Interviewer: The target is the PH domain of human Dok-7: AALVEGQVKLRDGKKWKSRWLVLRKPSPVADCLLMLVYKDKSERIKGLRERSSLTLEDICGLEPGLPYEGLVHTLAIVCLSQAIMLGFDSHEAMCAWDARIRYALG

The starting antibody Fv, numbered sequentially along each chain, is: VH: EVQLVQSGAEVKKPGASVKVSCKASGYSLLKAIDHWVRQAPGQGLEWIGYIVPRLGKTTYRRKFQGRVTMTADTSTSTVYMELSSLRSEDTAVYYCARLLVGKLFRFYWGQGTLVTVSS VL: DVQVTQSPSSLSASVGDRVTITCRSSQSVDNPYSGKSLSWYLHKPGKAPQLLIYEASSRASGVPDRFSGSGSGTDFTLTISSLQPEDFATYYCQQDRNGPLTFGQGTKVEIK

The two are predicted to dock like this:
């Protein structure tokens, strides 16, 4: 089951692109997160295969509110070898995702 | 600007060990990745390894494997690097370089600790 | 691991000169969902390394605008548009993709 899902902005080269993002654990005992990316909500609901996926391992923390590339409502998922930047249209959406992910990470 | 404070300079004989500390007040080690880097005289910066205190994870450059141990004391916000079986070529300034999760893209550096190994 | 190579290893310049230093990595430091993991440092003996540029082109707080960074993928450049007396130092590029910190060998900028 998803920890959190919704419409977010993701980096695609030098641009922000709107995507439907699903975050979940691959199993109840996993210490990583699976990031599934769909074009939009419609593809997710229809059960189409995700456009891409990424396993986030060695998550070191979260940083909300970092101004980045023209957005201010951002959430960085900081891993040992990479940081994944999520963009949101509102402070409320950013905070909801931050809280949910922090709770799941423990 | 917060700075990391390292322990003082040390003079050691070959074969001994040295333990260098790195402390910052006001920041949780649970949000840190702590790297150690050294610079020998006339040389560039050389990475030694890192510790992730929240995960209890360490990784060491192969040439130091078996001689280096990194530990963390979260109650005092201090990380330690111990290098054993010292040789003259271990003479260097040793730096901690700490990545704080809340300060993405920025390492904070300690002032450096000179370790001199002489016979 | 990613290796980075700087050019030149040293140079002599006068105050007011334009200085260009290059850094080449063995693998791309770009990430499809995040920024670039390439930084430039200034280092003087007896001092901690000072961050100048992060994410390839962003100046760190307090760094004068004569310092600029550019590049992507594997090829990166640090430019000092008008060298000042305090700029004589050794410069390092650094990347941290995949965990280990990898530094270039350094470029020593000396007064002519």
């Amino acid at each position: 089951a998803a920890l959190v899902e919704g419409q977010v902005k993701l980096r695609d080269g030098k641009k922000w692109k709107s995507r439907w993002l699903v975050l979940r654990k691959p199993s109840p005992v996993a210490d990583c997160l699976l990031m599934l990316v769909y074009k939009d909500k419609s593809e997710r609901i229809k059960g189409l295969r995700e456009r891409s996926s990424l396993t986030l391992e060695d998550i070191c923390g979260l940083e909300p509110g970092l101004p980045y590339e023209g957005l201010v409502h951002t959430l960085a998922i900081v891993c040992l070898s990479q940081a994944i930047m999520l963009g949101f249209d509102s402070h409320e959406a950013m905070c909801a995702w931050d809280a949910r992910i922090r709770y799941a990470l423990g | 600007e917060v700075q990391l404070v390292q322990s003082g300079a040390e003079v050691k004989k070959p074969g001994a060990s040295v333990k260098v500390s790195c402390k910052a007040s006001g920041y949780s080690l649970l949000k840190a990745i702590d790297h150690w880097v050294r610079q020998a005289p006339g040389q560039g910066l050389e990475w030694i390894g890192y510790i992730v205190p929240r995960l209890g994870k360490t990784t060491y450059r192969r040439k130091f494997q078996g001689r280096v141990t990194m530990t963390a004391d979260t109650s005092t916000s201090t990380v330690y690097m111990e290098l054993s079986s010292l040789r003259s070529e271990d003479t260097a300034v040793y730096y901690c370089a700490r990545l704080l999760v809340g300060k993405l893209f920025r390492f904070y550096w300690g002032q450096g600790t000179l370790v001199t190994v002489s016979s | 691991d990613v290796q980075v190579t700087q050019s030149p290893s040293s140079l002599s310049a006068s105050v007011g000169d334009r200085v260009t230093i290059t850094c080449r990595s063995s693998q791309s430091v770009d990430n499809p969902y995040s920024g670039k993991s390439l930084s430039w440092y200034l280092h003087k003996p007896g001092k901690a390394p000072q961050l100048l540029i992060y994410e390839a082109s962003s100046r760190a707080s307090g760094v004068p605008d004569r310092f600029s960074g550019s590049g992507s993928g594997t090829d990166f450049t640090l430019t000092i548009s008008s060298l000042q007396p305090e700029d004589f130092a050794t410069y390092y590029c650094q990347q941290d993709r995949n965990g280990p910190l990898t530094f270039g060998q350094g470029t020593k900028v000396e007064i002519k």

Designer: The structures and binding effects, however plausible, are computed rather than measured.

Interviewer: What is the expected binding outcome of VL Y33F?

Designer: Probably diminished binding. The replacement removes a hydroxyl from CDR-L1, but neither version has a reliable pose to explain the loss. The start remains the working design.

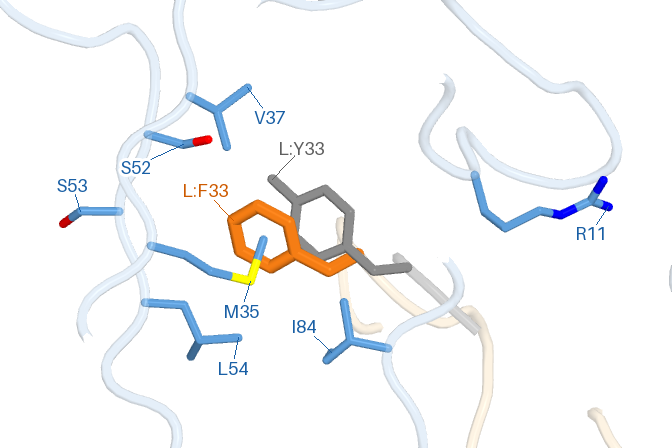
VL Y33F, with the old side chain gray, the new one orange, and target residues including M35, V37 and S52 blue. Each close-up shows one of several predicted models, with close polar atoms joined by dashes; the text goes by what most predictions agree on, which may be fewer bonds.

Interviewer: Does VH L55N reduce binding?

Designer: Yes, it is predicted to. A hydrophobic CDR-H2 side chain becomes a polar amide, and with the pose still uncertain, leucine stays.

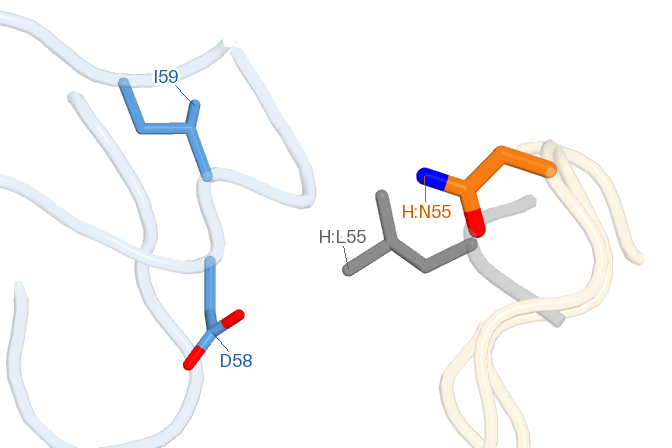
VH L55N with target D58 and I59.

Interviewer: Briefly: VL Y33T/R97Q and binding?

Designer: Predicted to impair it, so both are dropped. An aromatic ring and a CDR-L3 charge go together, and there are no dependable contacts to say which matters.

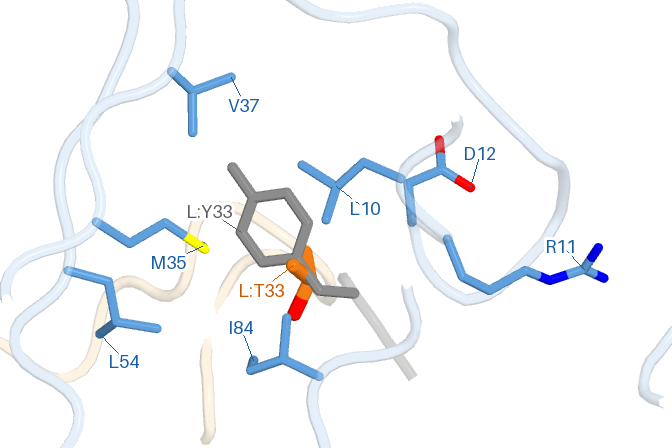
VL Y33T with target L10, M35 and V37.

Interviewer: Does the VL G35P variant lose affinity?

Designer: No, it gains predicted affinity and becomes the working design. A credible pose emerges, with this CDR-L1 proline against target A83 and M85. Replacing a flexible glycine may steady the loop.

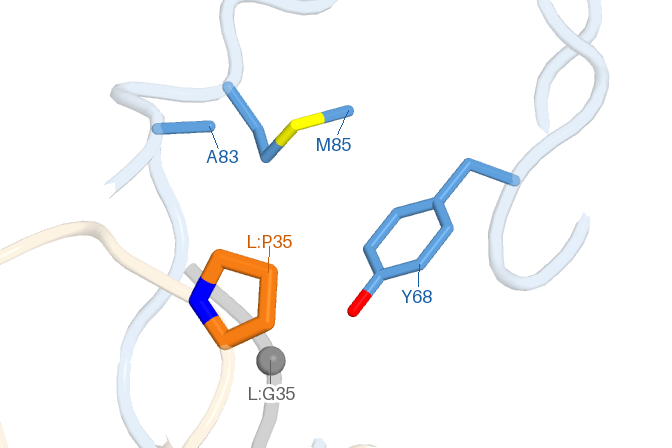
VL G35P with target Y68, A83 and M85.

Interviewer: In short, what is the expected effect of VH F105L with VL S34Y/S37D?

Designer: Expected to diminish binding, so none is kept. In the working design, VH F105 rests on target A83 and M85. VL S34 hydrogen-bonds to target Q82 and the A83 backbone, and VL S37 to the target S81 backbone. The variant has no reliable pose, and no single replacement can be blamed.

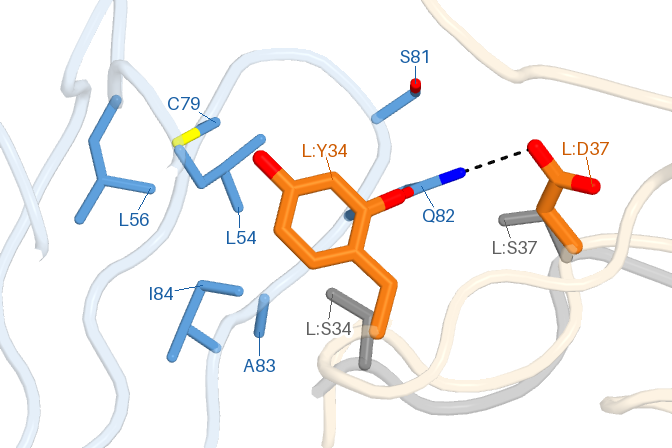
VL S34Y/S37D with target S81, Q82 and A83.

Interviewer: What outcome is expected for VH G102R/L104R with VL R97T?

Designer: Probably much weaker binding, and the working design stands. VH G102 grazes target E63 and L66, VH L104 leans on that same leucine, and the VL R97 backbone hydrogen-bonds to target S81. The variant's placement is uncertain. Two long, charged arginines may fit poorly around target L66, though their effect isn't isolated.

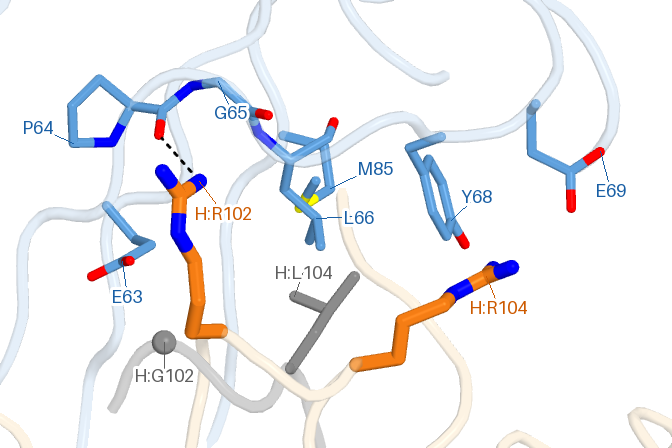
VH G102R/L104R with target E63, L66 and Y68.

Interviewer: Does VH R54F/V101Y with VL Y33Q reduce binding?

Designer: Yes, sharply in the prediction, so it is set aside. VH R54 normally hydrogen-bonds to the target I59 backbone, and VH V101 covers target C60, G61 and V78. VL Y33 nestles among target L10, M35, V37 and I84, hydrogen-bonding to S52 and, backbone to backbone, to M85. With all three changed, no convincing pose remains, and their shares can't be separated.

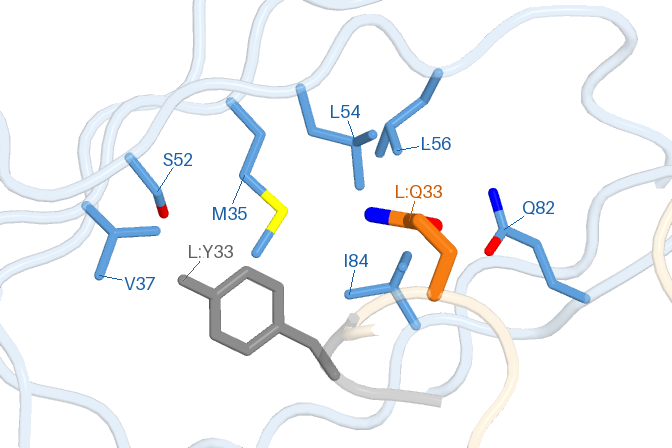
VL Y33Q laid onto the earlier design's pose, with target M35, V37, S52 and I84.

Interviewer: Briefly: VL P35T/D96N and binding?

Designer: Predicted to improve it, and both are carried forward. VL T35 keeps proline's contact with target M85, reaches Y68 and hydrogen-bonds to the A83 backbone. Unlike proline, threonine has a backbone NH and a hydroxyl to offer. In CDR-L3, VL D96 only skims target S81, whereas asparagine sits against it and hydrogen-bonds through its own backbone. Either replacement could supply the gain.

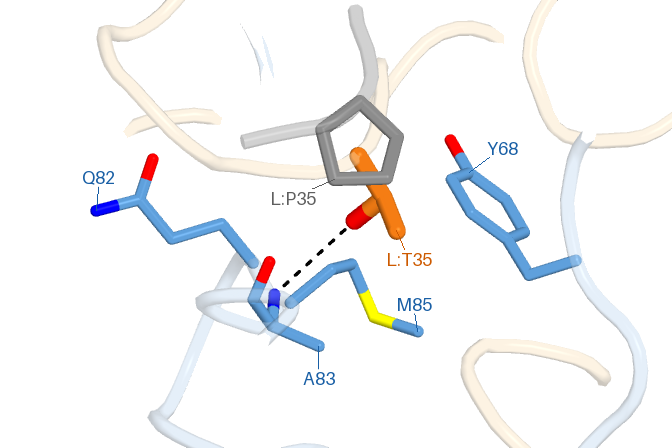
VL P35T with target Y68, A83 and M85.

Interviewer: Does the VL Y33E variant lose affinity?

Designer: Yes, a large loss is predicted, so tyrosine stays. Glutamate still touches target L10 and forms a salt bridge with R19, but leaves M35, V37 and I84. The pose shifts, costing VH V101 and VH L104 contacts too. The salt bridge seems a poor trade for a ring on a hydrophobic patch.

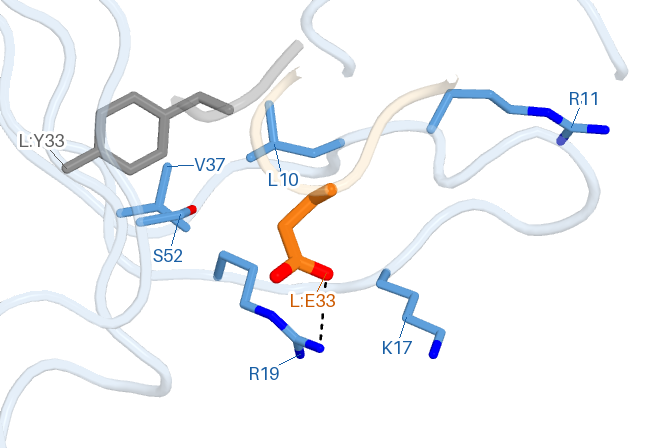
VL Y33E, with the old binder laid onto the new pose, beside target L10 and R19.

Interviewer: What is the expected outcome of VH V101F?

Designer: Probably improved binding, and it joins the working design. This CDR-H3 phenylalanine retains valine's contacts with target C60, G61 and V78 and extends to E63, plausibly covering the strands more fully. Nearby, VH V52 gains target C60 and VH L104 gains target V78. VH R54 moves its hydrogen bond to the target C60 backbone, while VH L55 leaves target D58.

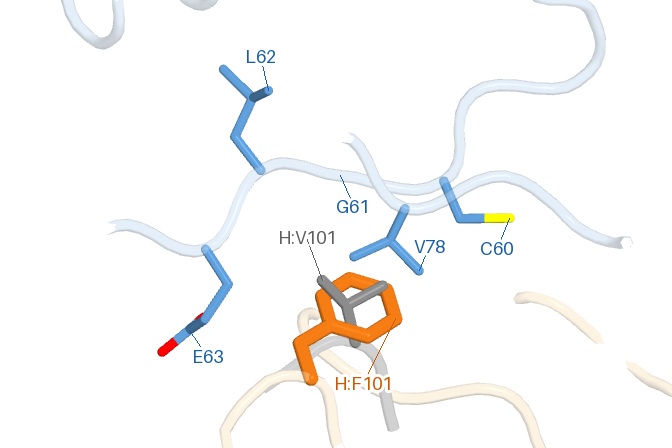
VH V101F with target C60, G61, E63 and V78.

Interviewer: Does VL N98S reduce binding?

Designer: No, predicted binding holds about level. Either small polar residue only brushes target S81 from CDR-L3, so little seems at stake. Asparagine stays.

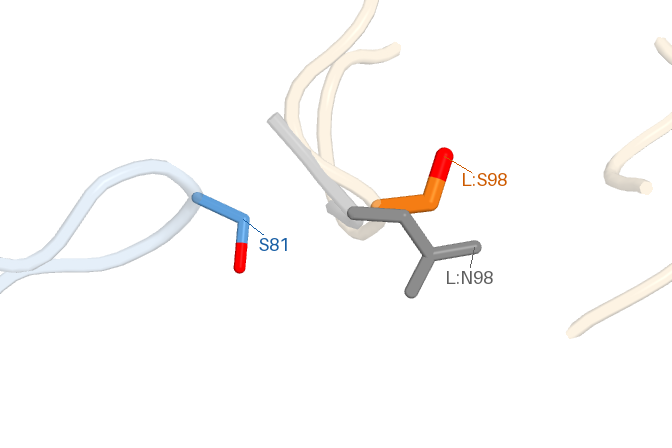
VL N98S with target S81.

Interviewer: Briefly: VL Y33E, now on this working design?

Designer: Predicted to impair binding severely, and again not kept. This time no trustworthy pose forms. The added CDR-H3 packing apparently cannot offset losing tyrosine's hydrophobic contacts and its hydrogen bond to target S52.

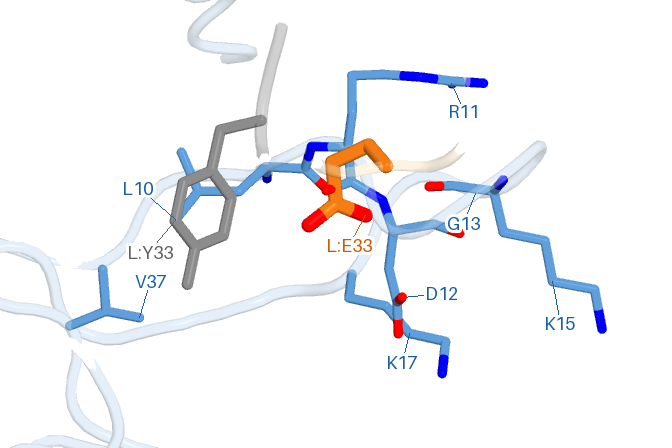
VL Y33E laid onto the earlier design's pose, with target L10, D12 and V37.

Interviewer: Does the VL T35P variant lose affinity?

Designer: No, modelled affinity is roughly preserved, and threonine stays. Proline gives up the backbone hydrogen bond to target A83 but touches Y68 and M85, while VL S34 picks up a bond to the target A83 backbone, perhaps compensating. This hints that VL D96N contributes to the earlier gain, although the background now differs.

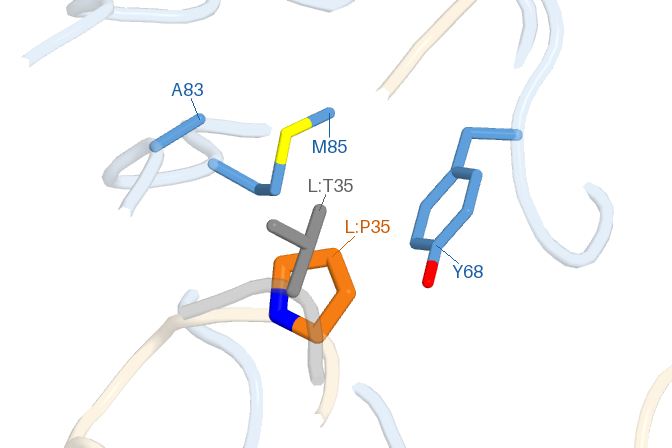
VL T35P with target Y68, A83 and M85.

Interviewer: In short, what is the expected effect of VH L104Y?

Designer: Expected to diminish binding, so leucine remains. It fits against target L66, V78 and A83, whereas tyrosine finds no lasting contact, even though VH F105 now reaches target V78. The larger, more polar ring probably doesn't fit this hydrophobic spot.

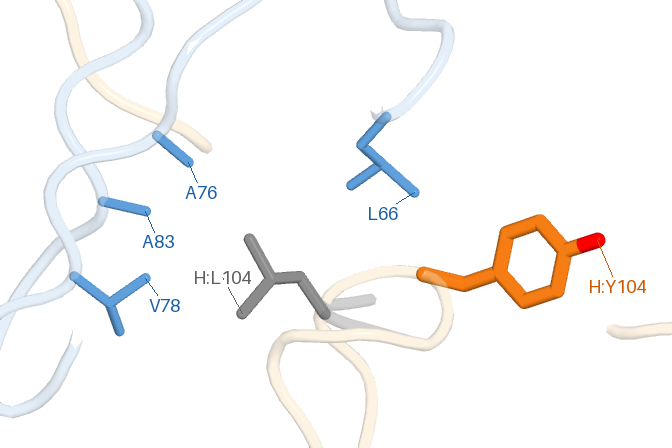
VH L104Y with target L66, V78 and A83.

Interviewer: What outcome is expected for VL Y33V?

Designer: Probably weaker binding, and tyrosine is retained. Valine touches only target M35, losing the wider packing and the hydrogen bonds to S52 and M85. Being hydrophobic seems insufficient without tyrosine's reach and hydroxyl.

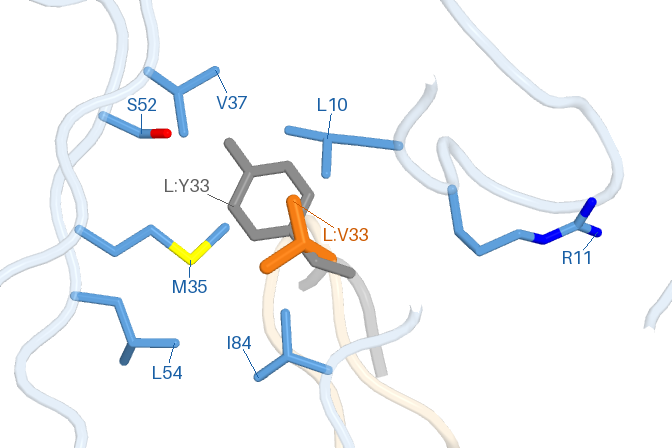
VL Y33V with target L10, M35, V37 and S52.

Interviewer: Does VH G102A/F107Y with VL N31L reduce binding?

Designer: No, it increases predicted binding, and all three enter the working design. VH A102 grazes target E63 and L66 as glycine does, and VH Y107 just reaches target L80, where phenylalanine has no stable contact. VL L31 still lies against target Q82 but lacks asparagine's hydrogen bond. Meanwhile, VL Y33 trades packing against target I84 for D12 and S52, and VL T35 loses its backbone bond with target A83 and its contact with M85. These mixed changes don't clearly explain the gain.

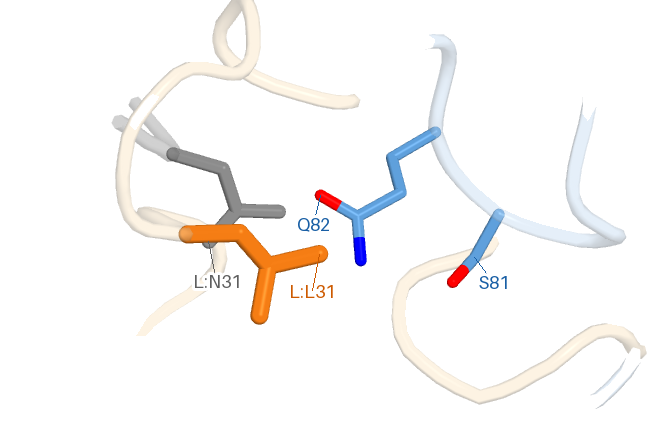
VL N31L with target S81 and Q82.

Interviewer: Briefly: VL R97H and binding?

Designer: Little predicted effect, so arginine stays. Its backbone hydrogen bond to target S81 fades to a glancing contact with histidine, and VL Y33 stops packing against target S52. Both losses appear tolerable.

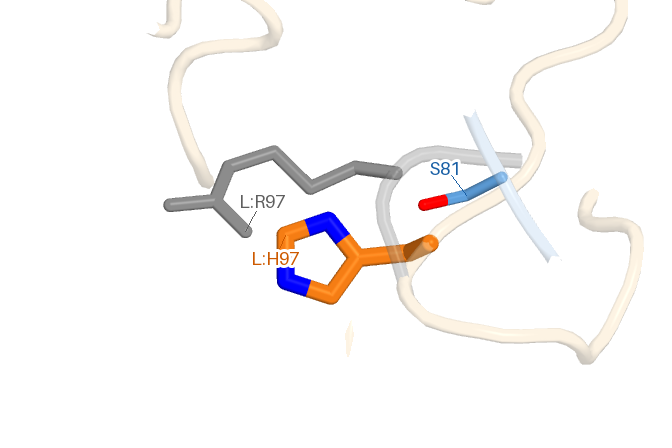
VL R97H with target S81.

Interviewer: Does the VL S37G variant lose affinity?

Designer: No, computed affinity is about the same. This CDR-L1 serine now only skims target S81, so glycine's lack of contact presumably costs little, even with VH F105 leaving target M85. Serine stays.

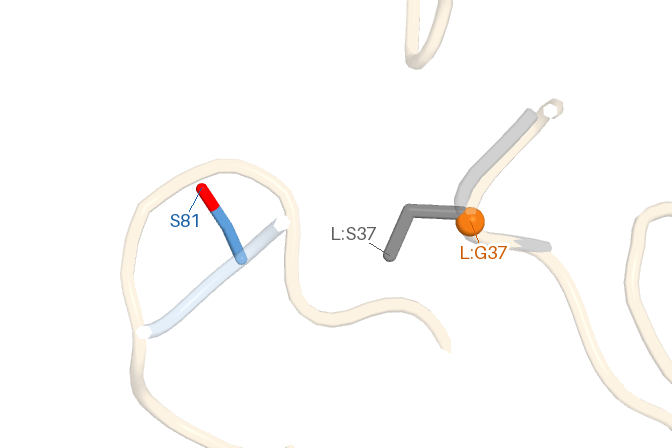
VL S37G with target S81.

Interviewer: Which design is best overall?

Designer: The working design carrying VH V101F/G102A/F107Y and VL N31L/G35T/D96N. It is predicted to bind far better than the start, with a confidently modelled interface. Its sequence is: VH: EVQLVQSGAEVKKPGASVKVSCKASGYSLLKAIDHWVRQAPGQGLEWIGYIVPRLGKTTYRRKFQGRVTMTADTSTSTVYMELSSLRSEDTAVYYCARLLFAKLFRYYWGQGTLVTVSS VL: DVQVTQSPSSLSASVGDRVTITCRSSQSVDLPYSTKSLSWYLHKPGKAPQLLIYEASSRASGVPDRFSGSGSGTDFTLTISSLQPEDFATYYCQQNRNGPLTFGQGTKVEIK

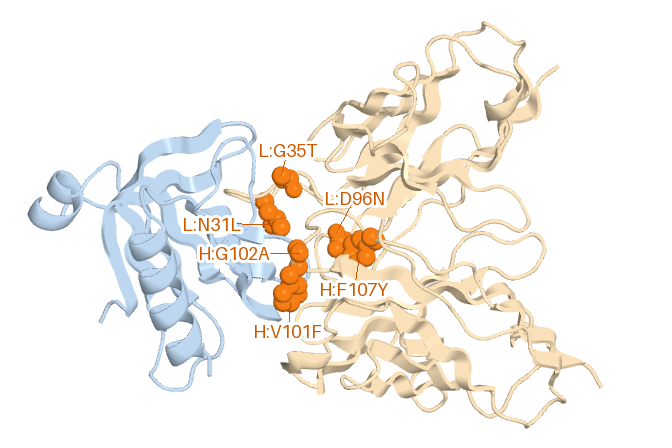
The whole final complex, with the target pale blue, the binder pale orange, and side chains that differ from the start as orange spheres.

Interviewer: What does this target want from a binder?

Designer: The predictions favor hydrophobic packing on its strands, edged with polar contacts. At VL 33 they favor tyrosine, which covers target L10, M35 and V37 and hydrogen-bonds to S52. In CDR-H3, they favor phenylalanine at VH 101 over target C60, G61 and V78, and leucine at VH 104 against target L66 and V78. VH F105 adds a ring against target Y68, A83 and M85, while VH I33, Y50 and V52 together cover target C60 and L80.

Around these, VL S34, N96 and R97 hydrogen-bond to the target's L80 to Q82 loop, and VH R54 to its C60 backbone. VH K31 and K57 form salt bridges with target E63 and D58, respectively, though neither lysine is varied. Threonine or proline suits VL 35, and VL 37, 97 and 98 tolerate the replacements tried.

The predictions argue against glycine at VL 35, tyrosine at VH 104, and shrinking VL Y33, charging it or removing its hydroxyl. Arginines at VH 102 and 104 also look unfavorable, though that rests on a combined variant.